Our target is ferredoxin from Methanocaldococcus: MSEDLPIIGKDALGRVIKDWSKKPWWGIDRKKIEWYPKINYDKCIGCGLCFITCANRVVFDWDKEKKKPVVARPYNCVVACTTCKKLCPVDALEFPDKEYMQKIIKENKLLAKAKEILKNHNLI

We start from this 64-residue minibinder: MYEEIKDDDEYLVVFRSKNKGDDSIYIALFEEPFEDGEFILLNENGVDIISPDEFKDFKKKYLR

Predicted structure:
């Protein structure tokens, strides 16, 4: 359960930082899934929207010297989430594509795993 | 038909075809808390990443 995740600090906005990398995604070690934002610093204007909006998972820190976000906790990111990319006014945030997720799902047999869960609940 | 299994902020939602003789299913995966994120939709043909609005429309098409 998410309330059992270790607290690893607070950020500059006073938000509690938990280590979400400890929570598996559908039984898959979160650290085996490279779903997180990458910042194109040539495009980034330092508006801070991504840092502000990622308030629960707290993926970003703020670099006061460079006045730009840093992806400090990539594995805190919600798998398949792109909220920070959608809000970025200059589209500086990149995520993996659906082909990457197809690979992860295939390699980890997640379709078969999902079907087994359904069978165990008498839904198929 | 629409069925939901929830475990520790993870949702597995299954949809069945309404068409006679069609046994295909679609499986949607997502987590909470989730604001304007996306859903992973699985079937035998592959994987899509779809928006919350697309997911709402998909749910309407497959509920019985």
């Amino acid at each position: 359960m998410s309330e059992d995740l270790p607290i690893i600090g607070k950020d500059a906005l006073g938000r509690v930082i938990k280590d979400w990398s400890k929570k598996p995604w559908w039984g898959i070690d979160r650290k085996k899934i490279e779903w997180y934002p990458k910042i194109n610093y040539d495009k980034c204007i330092g508006c801070g929207l991504c840092f502000i909006t990622c308030a629960n998972r707290v993926v970003f820190d703020w670099d006061k010297e460079k006045k730009k976000p840093v992806v400090a906790r990539p594995y805190n990111c919600v798998v398949a989430c792109t909220t920070c990319k959608k809000l970025c006014p200059v589209d500086a945030l990149e995520f993996p594509d659906k082909e990457y997720m197809q690979k992860i799902i295939k390699e980890n047999k997640l379709l078969a795993k999902a079907k087994e869960i359904l069978k165990n609940h008498n839904l198929i | 038909m629409y069925e939901e299994i929830k475990d520790d902020d993870e949702y597995l939602v299954v949809f069945r075809s309404k068409n006679k003789g069609d046994d295909s299913i679609y499986i949607a995966l997502f987590e909470e808390p989730f604001e304007d994120g996306e859903f992973i939709l699985l079937n035998e043909n592959g994987v899509d990443i779809i928006s919350p609005d697309e997911f709402k429309d998909f749910k309407k098409k497959y509920l019985r």

Let's begin with the site. The binder lays its strands across a hydrophobic surface that includes target Trp25, Trp26, Ile105, Leu111, Leu118 and Leu123. Its loops reach toward target Lys23, Arg57 and Lys115, and toward the target's stretch from Val78 to Thr83. None of these binders has been made or assayed, so every structure and outcome is a prediction. Each mutant is built from the best binder so far, the working design, and compared with it.

## Mutant 1

We open with p.Ile5Ser, p.Ile27Met and p.Val47Thr, and predicted affinity falls. Beforehand, binder Ile5 rests against target His121 and Leu123, Ile27 against target Ala114 and Leu118, and Val47 against target Gln102 and Ile105. The mutant cannot be placed reliably. Making two hydrophobic contacts more polar is a plausible cause, although the mutations are not separated here.

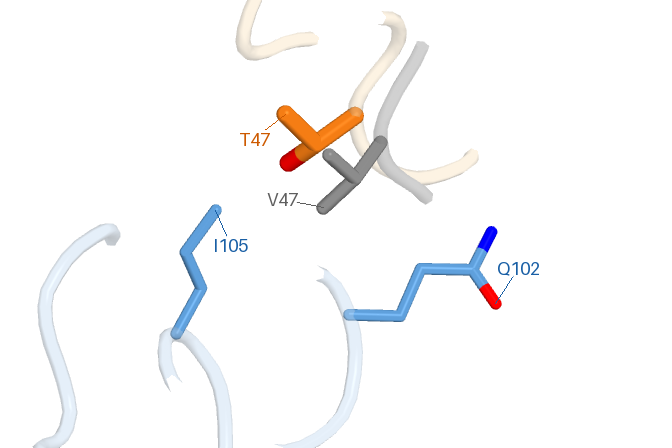
Here is p.Val47Thr, overlaid on the earlier pose near target Gln102 and Ile105, with the old side chain gray, the new one orange and target residues blue. Each close-up shows one of several predicted models, with close polar atoms joined by dashes; only those that persist from model to model count as bonds in the text.

## Mutant 2

On its own, p.Leu42Asp ranks lower. Binder Leu42, on the fourth strand, sits against target Ile105 and Leu111, and with aspartate the binding mode becomes uncertain. A carboxylate probably pays too much for shedding its water beside those hydrocarbon side chains.

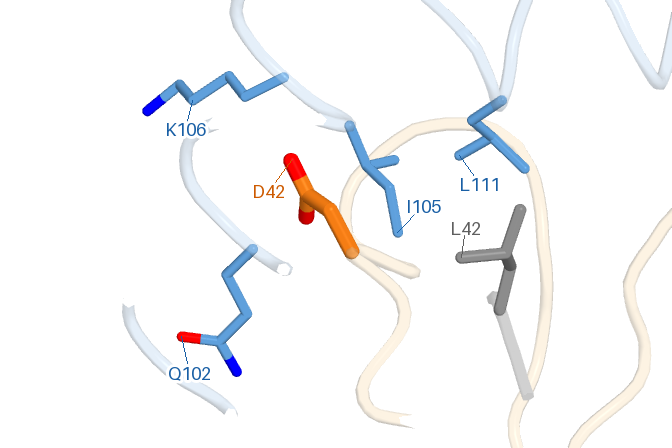
The p.Leu42Asp mutation is overlaid on the earlier pose beside target Ile105 and Leu111.

## Mutant 3

Next comes p.Glu38Asn, which is expected to enhance affinity. In this binder loop, glutamate hydrogen-bonds to target Thr82. Asparagine keeps that bond and adds one to the backbone of target Ala80, perhaps because its shorter amide can donate hydrogen bonds as well as accept them. Binder Val47 loses a backbone hydrogen bond to target Gln102, but this mutant becomes the working design.

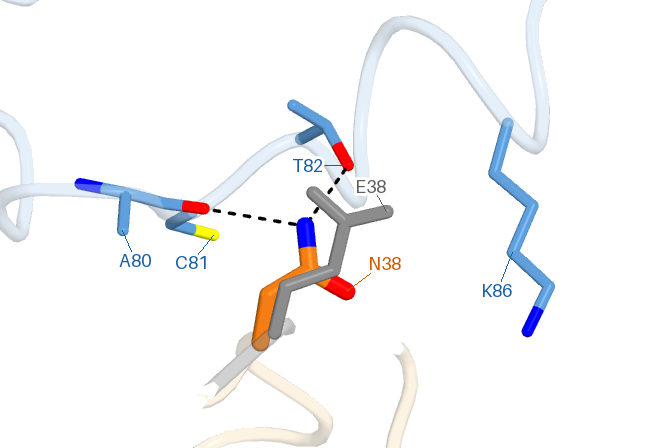
We see p.Glu38Asn with target Ala80, Cys81, Thr82 and Lys86.

## Mutant 4

Combining p.Asp8Leu, p.Leu42Ile and p.Ile49Trp gives a mutant that underperforms in silico. In the working design, Asp8 touches target Met1, Leu42 meets target Leu111, and Ile49 nestles among target Trp35, Lys98 and Met101. No dependable pose emerges afterward. Tryptophan may be too bulky there, but either companion mutation could be responsible.

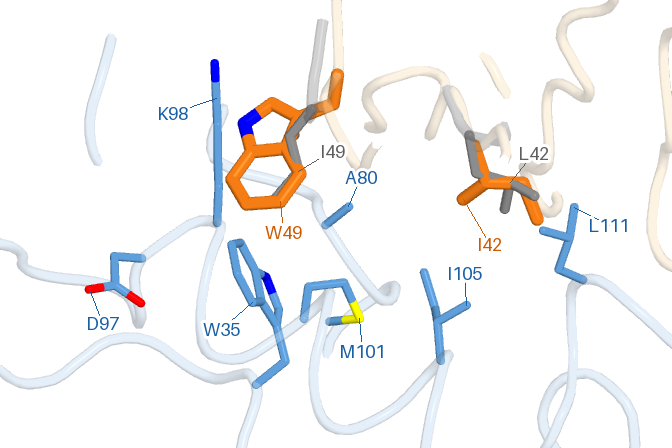
Both p.Ile49Trp and p.Leu42Ile appear with target Trp35, Met101, Ile105 and Leu111.

## Mutant 5

With p.Ile40Gln, predicted affinity decreases sharply. Binder Ile40, on the fourth strand, lies against target Trp25 and Ala80, and the mutant has no well-defined placement. Since this mutation stands alone, we can infer that a polar amide is a poor substitute for nonpolar packing here.

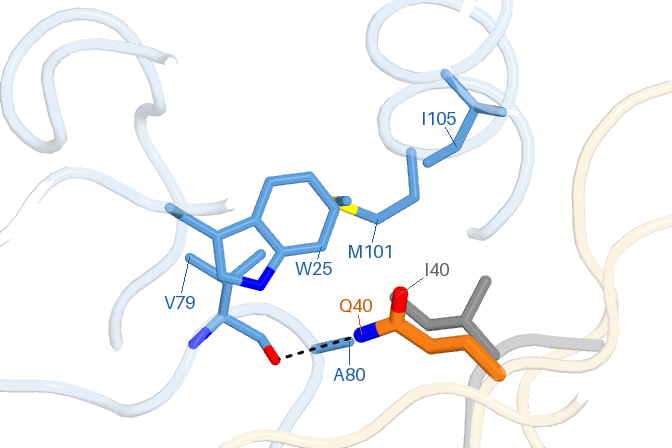
Target Trp25, Ala80, Met101 and Ile105 surround p.Ile40Gln.

## Mutant 6

On the first strand, p.Ile5Leu leaves predicted affinity about the same. Leucine retains the contacts with target His121 and Leu123 but gives up those with target Ile117 and Leu118. Meanwhile, binder Val47 regains its backbone hydrogen bond to target Gln102, which may compensate. The working design keeps isoleucine.

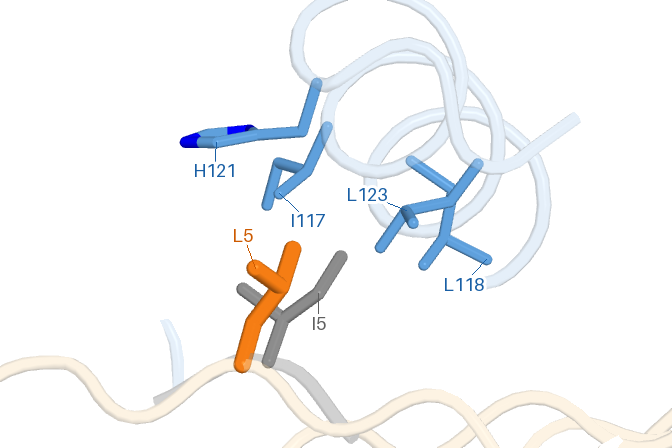
This view places p.Ile5Leu beside target Ile117, Leu118, His121 and Leu123.

## Mutant 7

Now take p.Asp9Arg with p.Glu44Lys, a pair that ranks far lower. Both acidic loop residues only graze the site at this stage, binder Asp9 near target Lys23 and binder Glu44 near target Lys115. Such light contacts do not explain the loss, and the new pose is uncertain. Repulsion between the added positive charges and those lysines is one possibility.

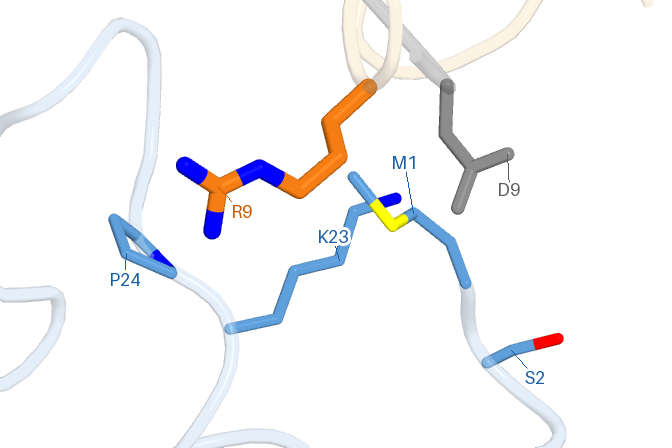
Here p.Asp9Arg is drawn with target Met1, Ser2, Lys23 and Pro24.

## Mutant 8

Taken alone, p.Ile27Met ranks about level with the working design. This third-strand side chain stays on target Leu118 while trading target Ala114 for Leu111 and Lys115. The position seems to accept either hydrophobic shape, which points suspicion toward the other mutations in mutant 1. Isoleucine stays.

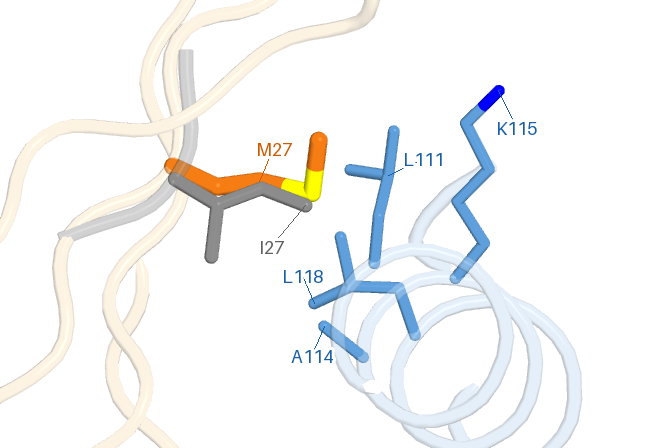
Target Leu111, Ala114, Lys115 and Leu118 frame p.Ile27Met.

## Mutant 9

When p.Glu3Pro joins p.Gly37His, predicted affinity rises substantially. Binder Gly37 only brushes target Thr83, whereas histidine gives that loop a side chain to set against target Cys81. Proline gives up the glutamate's contact with target Leu123. Elsewhere, binder Ile25 picks up target Ile124, and binder Glu31 loses its salt bridge to target Lys23. Added packing or a stiffer loop could explain the gain, so neither mutation gets sole credit. Both enter the working design.

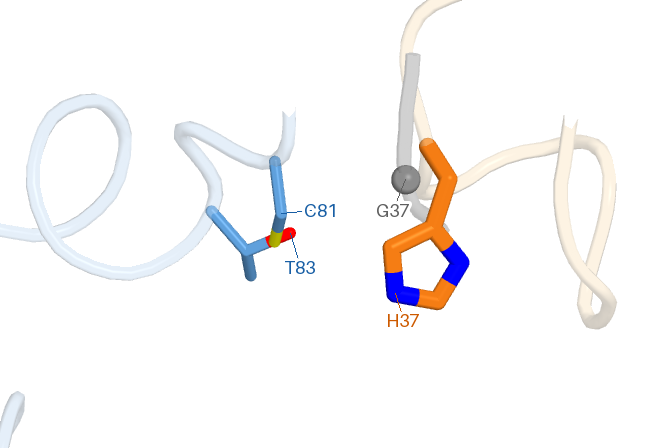
We see p.Gly37His beside target Cys81 and Thr83.

## Mutant 10

Together, p.Ile5Leu and p.Arg16Ser are expected to reduce affinity greatly. Leucine again loses touch with target Ile117 and Leu118. Serine, on the second strand, drops the arginine's hydrogen bond to the backbone of target Leu123, while binder His37 gains a contact with target Val78. Because p.Ile5Leu is roughly neutral alone, losing the long arginine is the likelier cause, though that comparison uses an earlier working design.

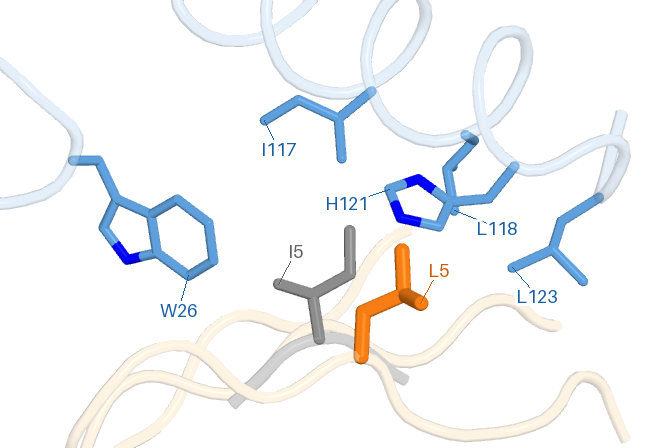
Here p.Ile5Leu sits among target Trp26, Ile117, Leu118, His121 and Leu123.

## Mutant 11

The pairing of p.Ile5Trp and p.Asn43Ile underperforms badly in silico. Binder Ile5 fits among target Ile117, Leu118, His121 and Leu123, while binder Asn43 hardly reaches target Leu111. A large indole might crowd that cluster, but without a trustworthy pose or separate mutants we cannot assign the loss.

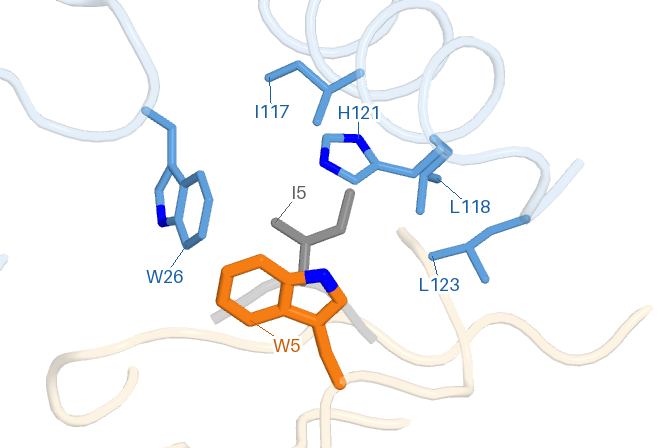
Overlaid on the earlier pose, p.Ile5Trp appears with target Ile117, Leu118, His121 and Leu123.

## Mutant 12

For p.Asp7Glu, p.Glu31Gly and p.Leu42Arg, predicted affinity falls steeply. Beforehand, binder Asp7 forms a salt bridge with target Lys23, Glu31 leans on target Val78, and Leu42 covers target Ile105 and Leu111. The mutant's placement is unresolved. A charge at position 42 recalls mutant 2, although glycine also removes a contacting side chain and may loosen its loop.

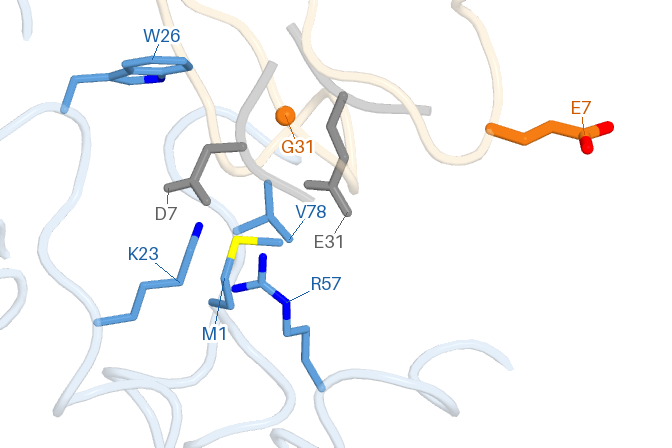
Both p.Asp7Glu and p.Glu31Gly are overlaid on the earlier pose near target Lys23, Arg57 and Val78.

## Mutant 13

A mutant carrying p.Glu4Val and p.Glu44Asp ranks lower. Binder Glu4 only skims target Leu123, and valine finds no lasting partner. The shorter aspartate preserves the salt bridge to target Lys115, while binder Glu31 slips off target Val78. These small shifts offer no clear explanation.

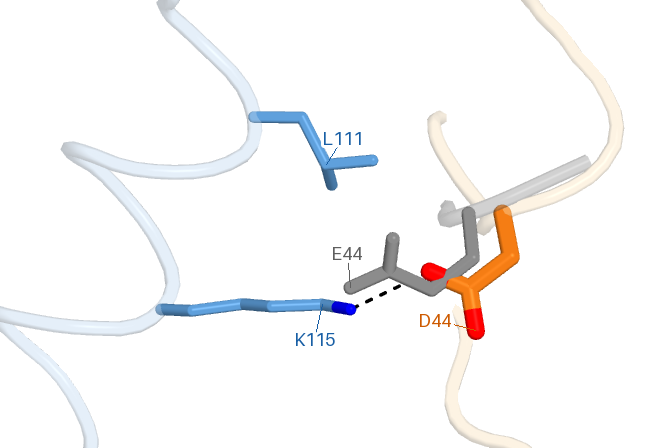
This view shows p.Glu44Asp with target Leu111 and Lys115.

## Mutant 14

Now we combine p.Val14Leu, p.Ser24Thr and p.Leu42Met, and predicted affinity increases. On the second strand, the longer leucine keeps target Leu118 and Ile124 and also reaches target Leu123. Methionine maintains the contacts with target Ile105 and Leu111, and binder Ile40 gains target Met101. Binder position 24 has no stable partner before or after. Fuller hydrophobic packing is a reasonable interpretation, but the credit belongs to the set, and all three are carried forward.

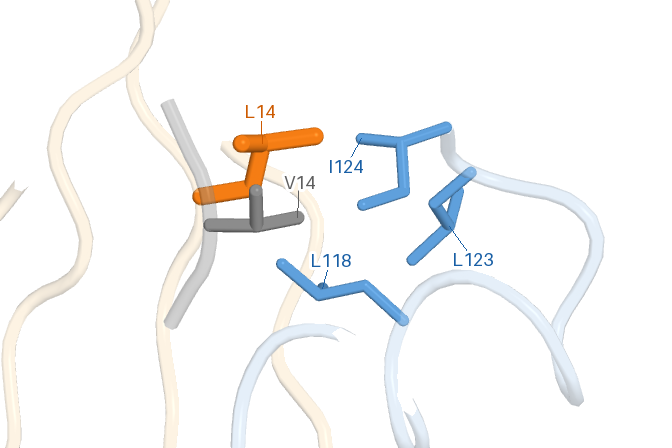
Target Leu118, Leu123 and Ile124 accompany p.Val14Leu.

## Mutant 15

Introducing p.Asp8Thr and p.Leu12Val is expected to reduce affinity. Binder Asp8 hydrogen-bonds to the backbone of target Met1 and, through its own backbone, to target Lys23; threonine holds neither. On the second strand, valine keeps target Trp26 and Leu118 but falls short of target Ala114 and Ile117. Binder Pro3, which by now touches target Leu123, loses that contact too. Both polar and nonpolar losses may contribute.

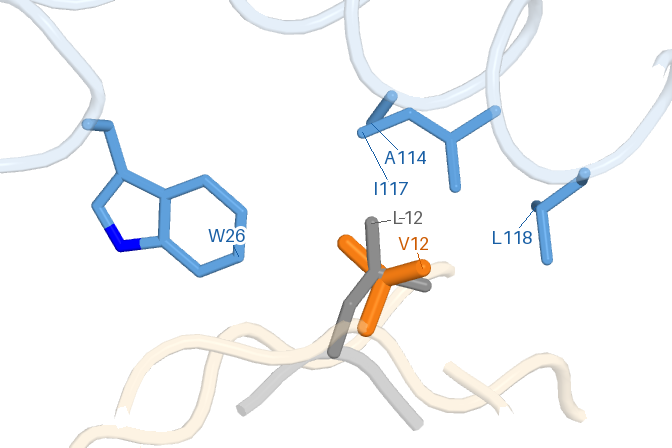
Here p.Leu12Val faces target Trp26, Ala114, Ile117 and Leu118.

## Mutant 16

With p.Glu10Gln and p.Ile49Phe, the binder ranks much lower. Glutamine stays against target Trp25 and Trp26 and adds a hydrogen bond to the backbone of target Pro24, but forfeits the salt bridge to target Lys23. Phenylalanine keeps the isoleucine's neighbors and adds target Asp97. Elsewhere, binder Leu12 loses target Ile117, and binder Ile40 loses target Met101. The missing charge could be costly, or the larger ring could disturb the surrounding fit.

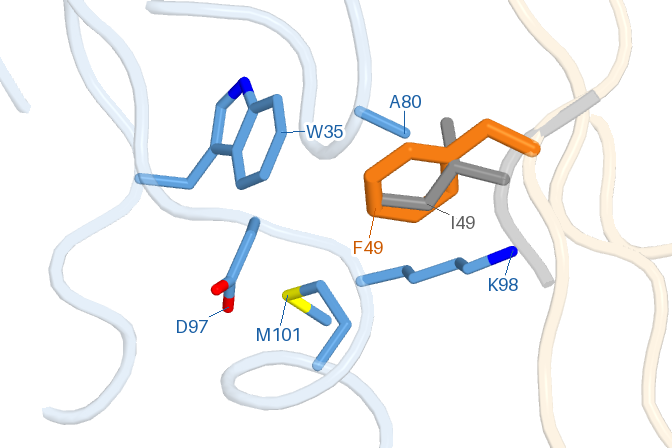
We see p.Ile49Phe among target Trp35, Ala80, Asp97, Lys98 and Met101.

## What this target asks of a binder

The best design overall is mutant 14, which ranks far higher than the start and has a confidently predicted interface. It carries p.Glu3Pro, p.Val14Leu, p.Ser24Thr, p.Gly37His, p.Glu38Asn and p.Leu42Met.

Here is its sequence: MYPEIKDDDEYLVLFRSKNKGDDTIYIALFEEPFEDHNFILMNENGVDIISPDEFKDFKKKYLR

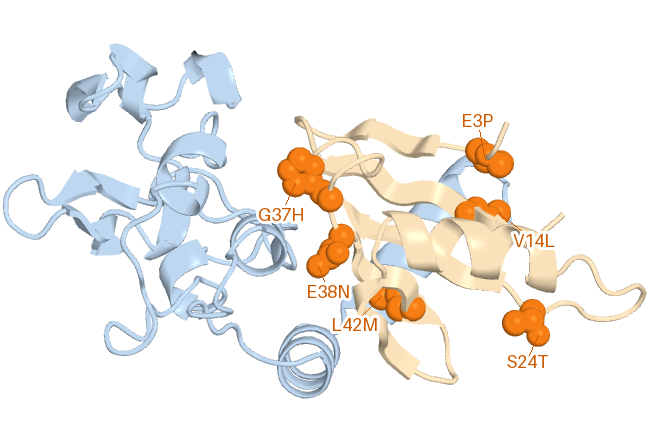
The whole complex shows the target in pale blue and the binder in pale orange, with side chains that differ from the start as orange spheres.

The predictions favor a binder face of medium-sized hydrophobic side chains. Binder positions 5, 12, 14 and 27 gather around target Leu118, while 40, 42, 47 and 49 cover the surface formed by target Trp25, Trp35, Met101, Ile105 and Leu111. Leucine is tolerated at 5, and methionine at 27 and 42.

Around that face, they favor matched polar groups: Asn38 for target Ala80 and Thr82, Arg16 for the backbone of target Leu123, Asp8 for target Met1, and Glu10 and Glu44 opposite target Lys23 and Lys115. Binder Pro3 and His37 are favored as a pair. Among these, only Asn38 has the support of an isolated mutation.

The clearest things to avoid are a polar amide at binder position 40 and a negative charge at 42. With less certainty, because the mutations come in groups, the predictions also disfavor large aromatics at 5 and 49, shorter side chains at 12 and 16, and removing or reversing negative charges near the target's lysines.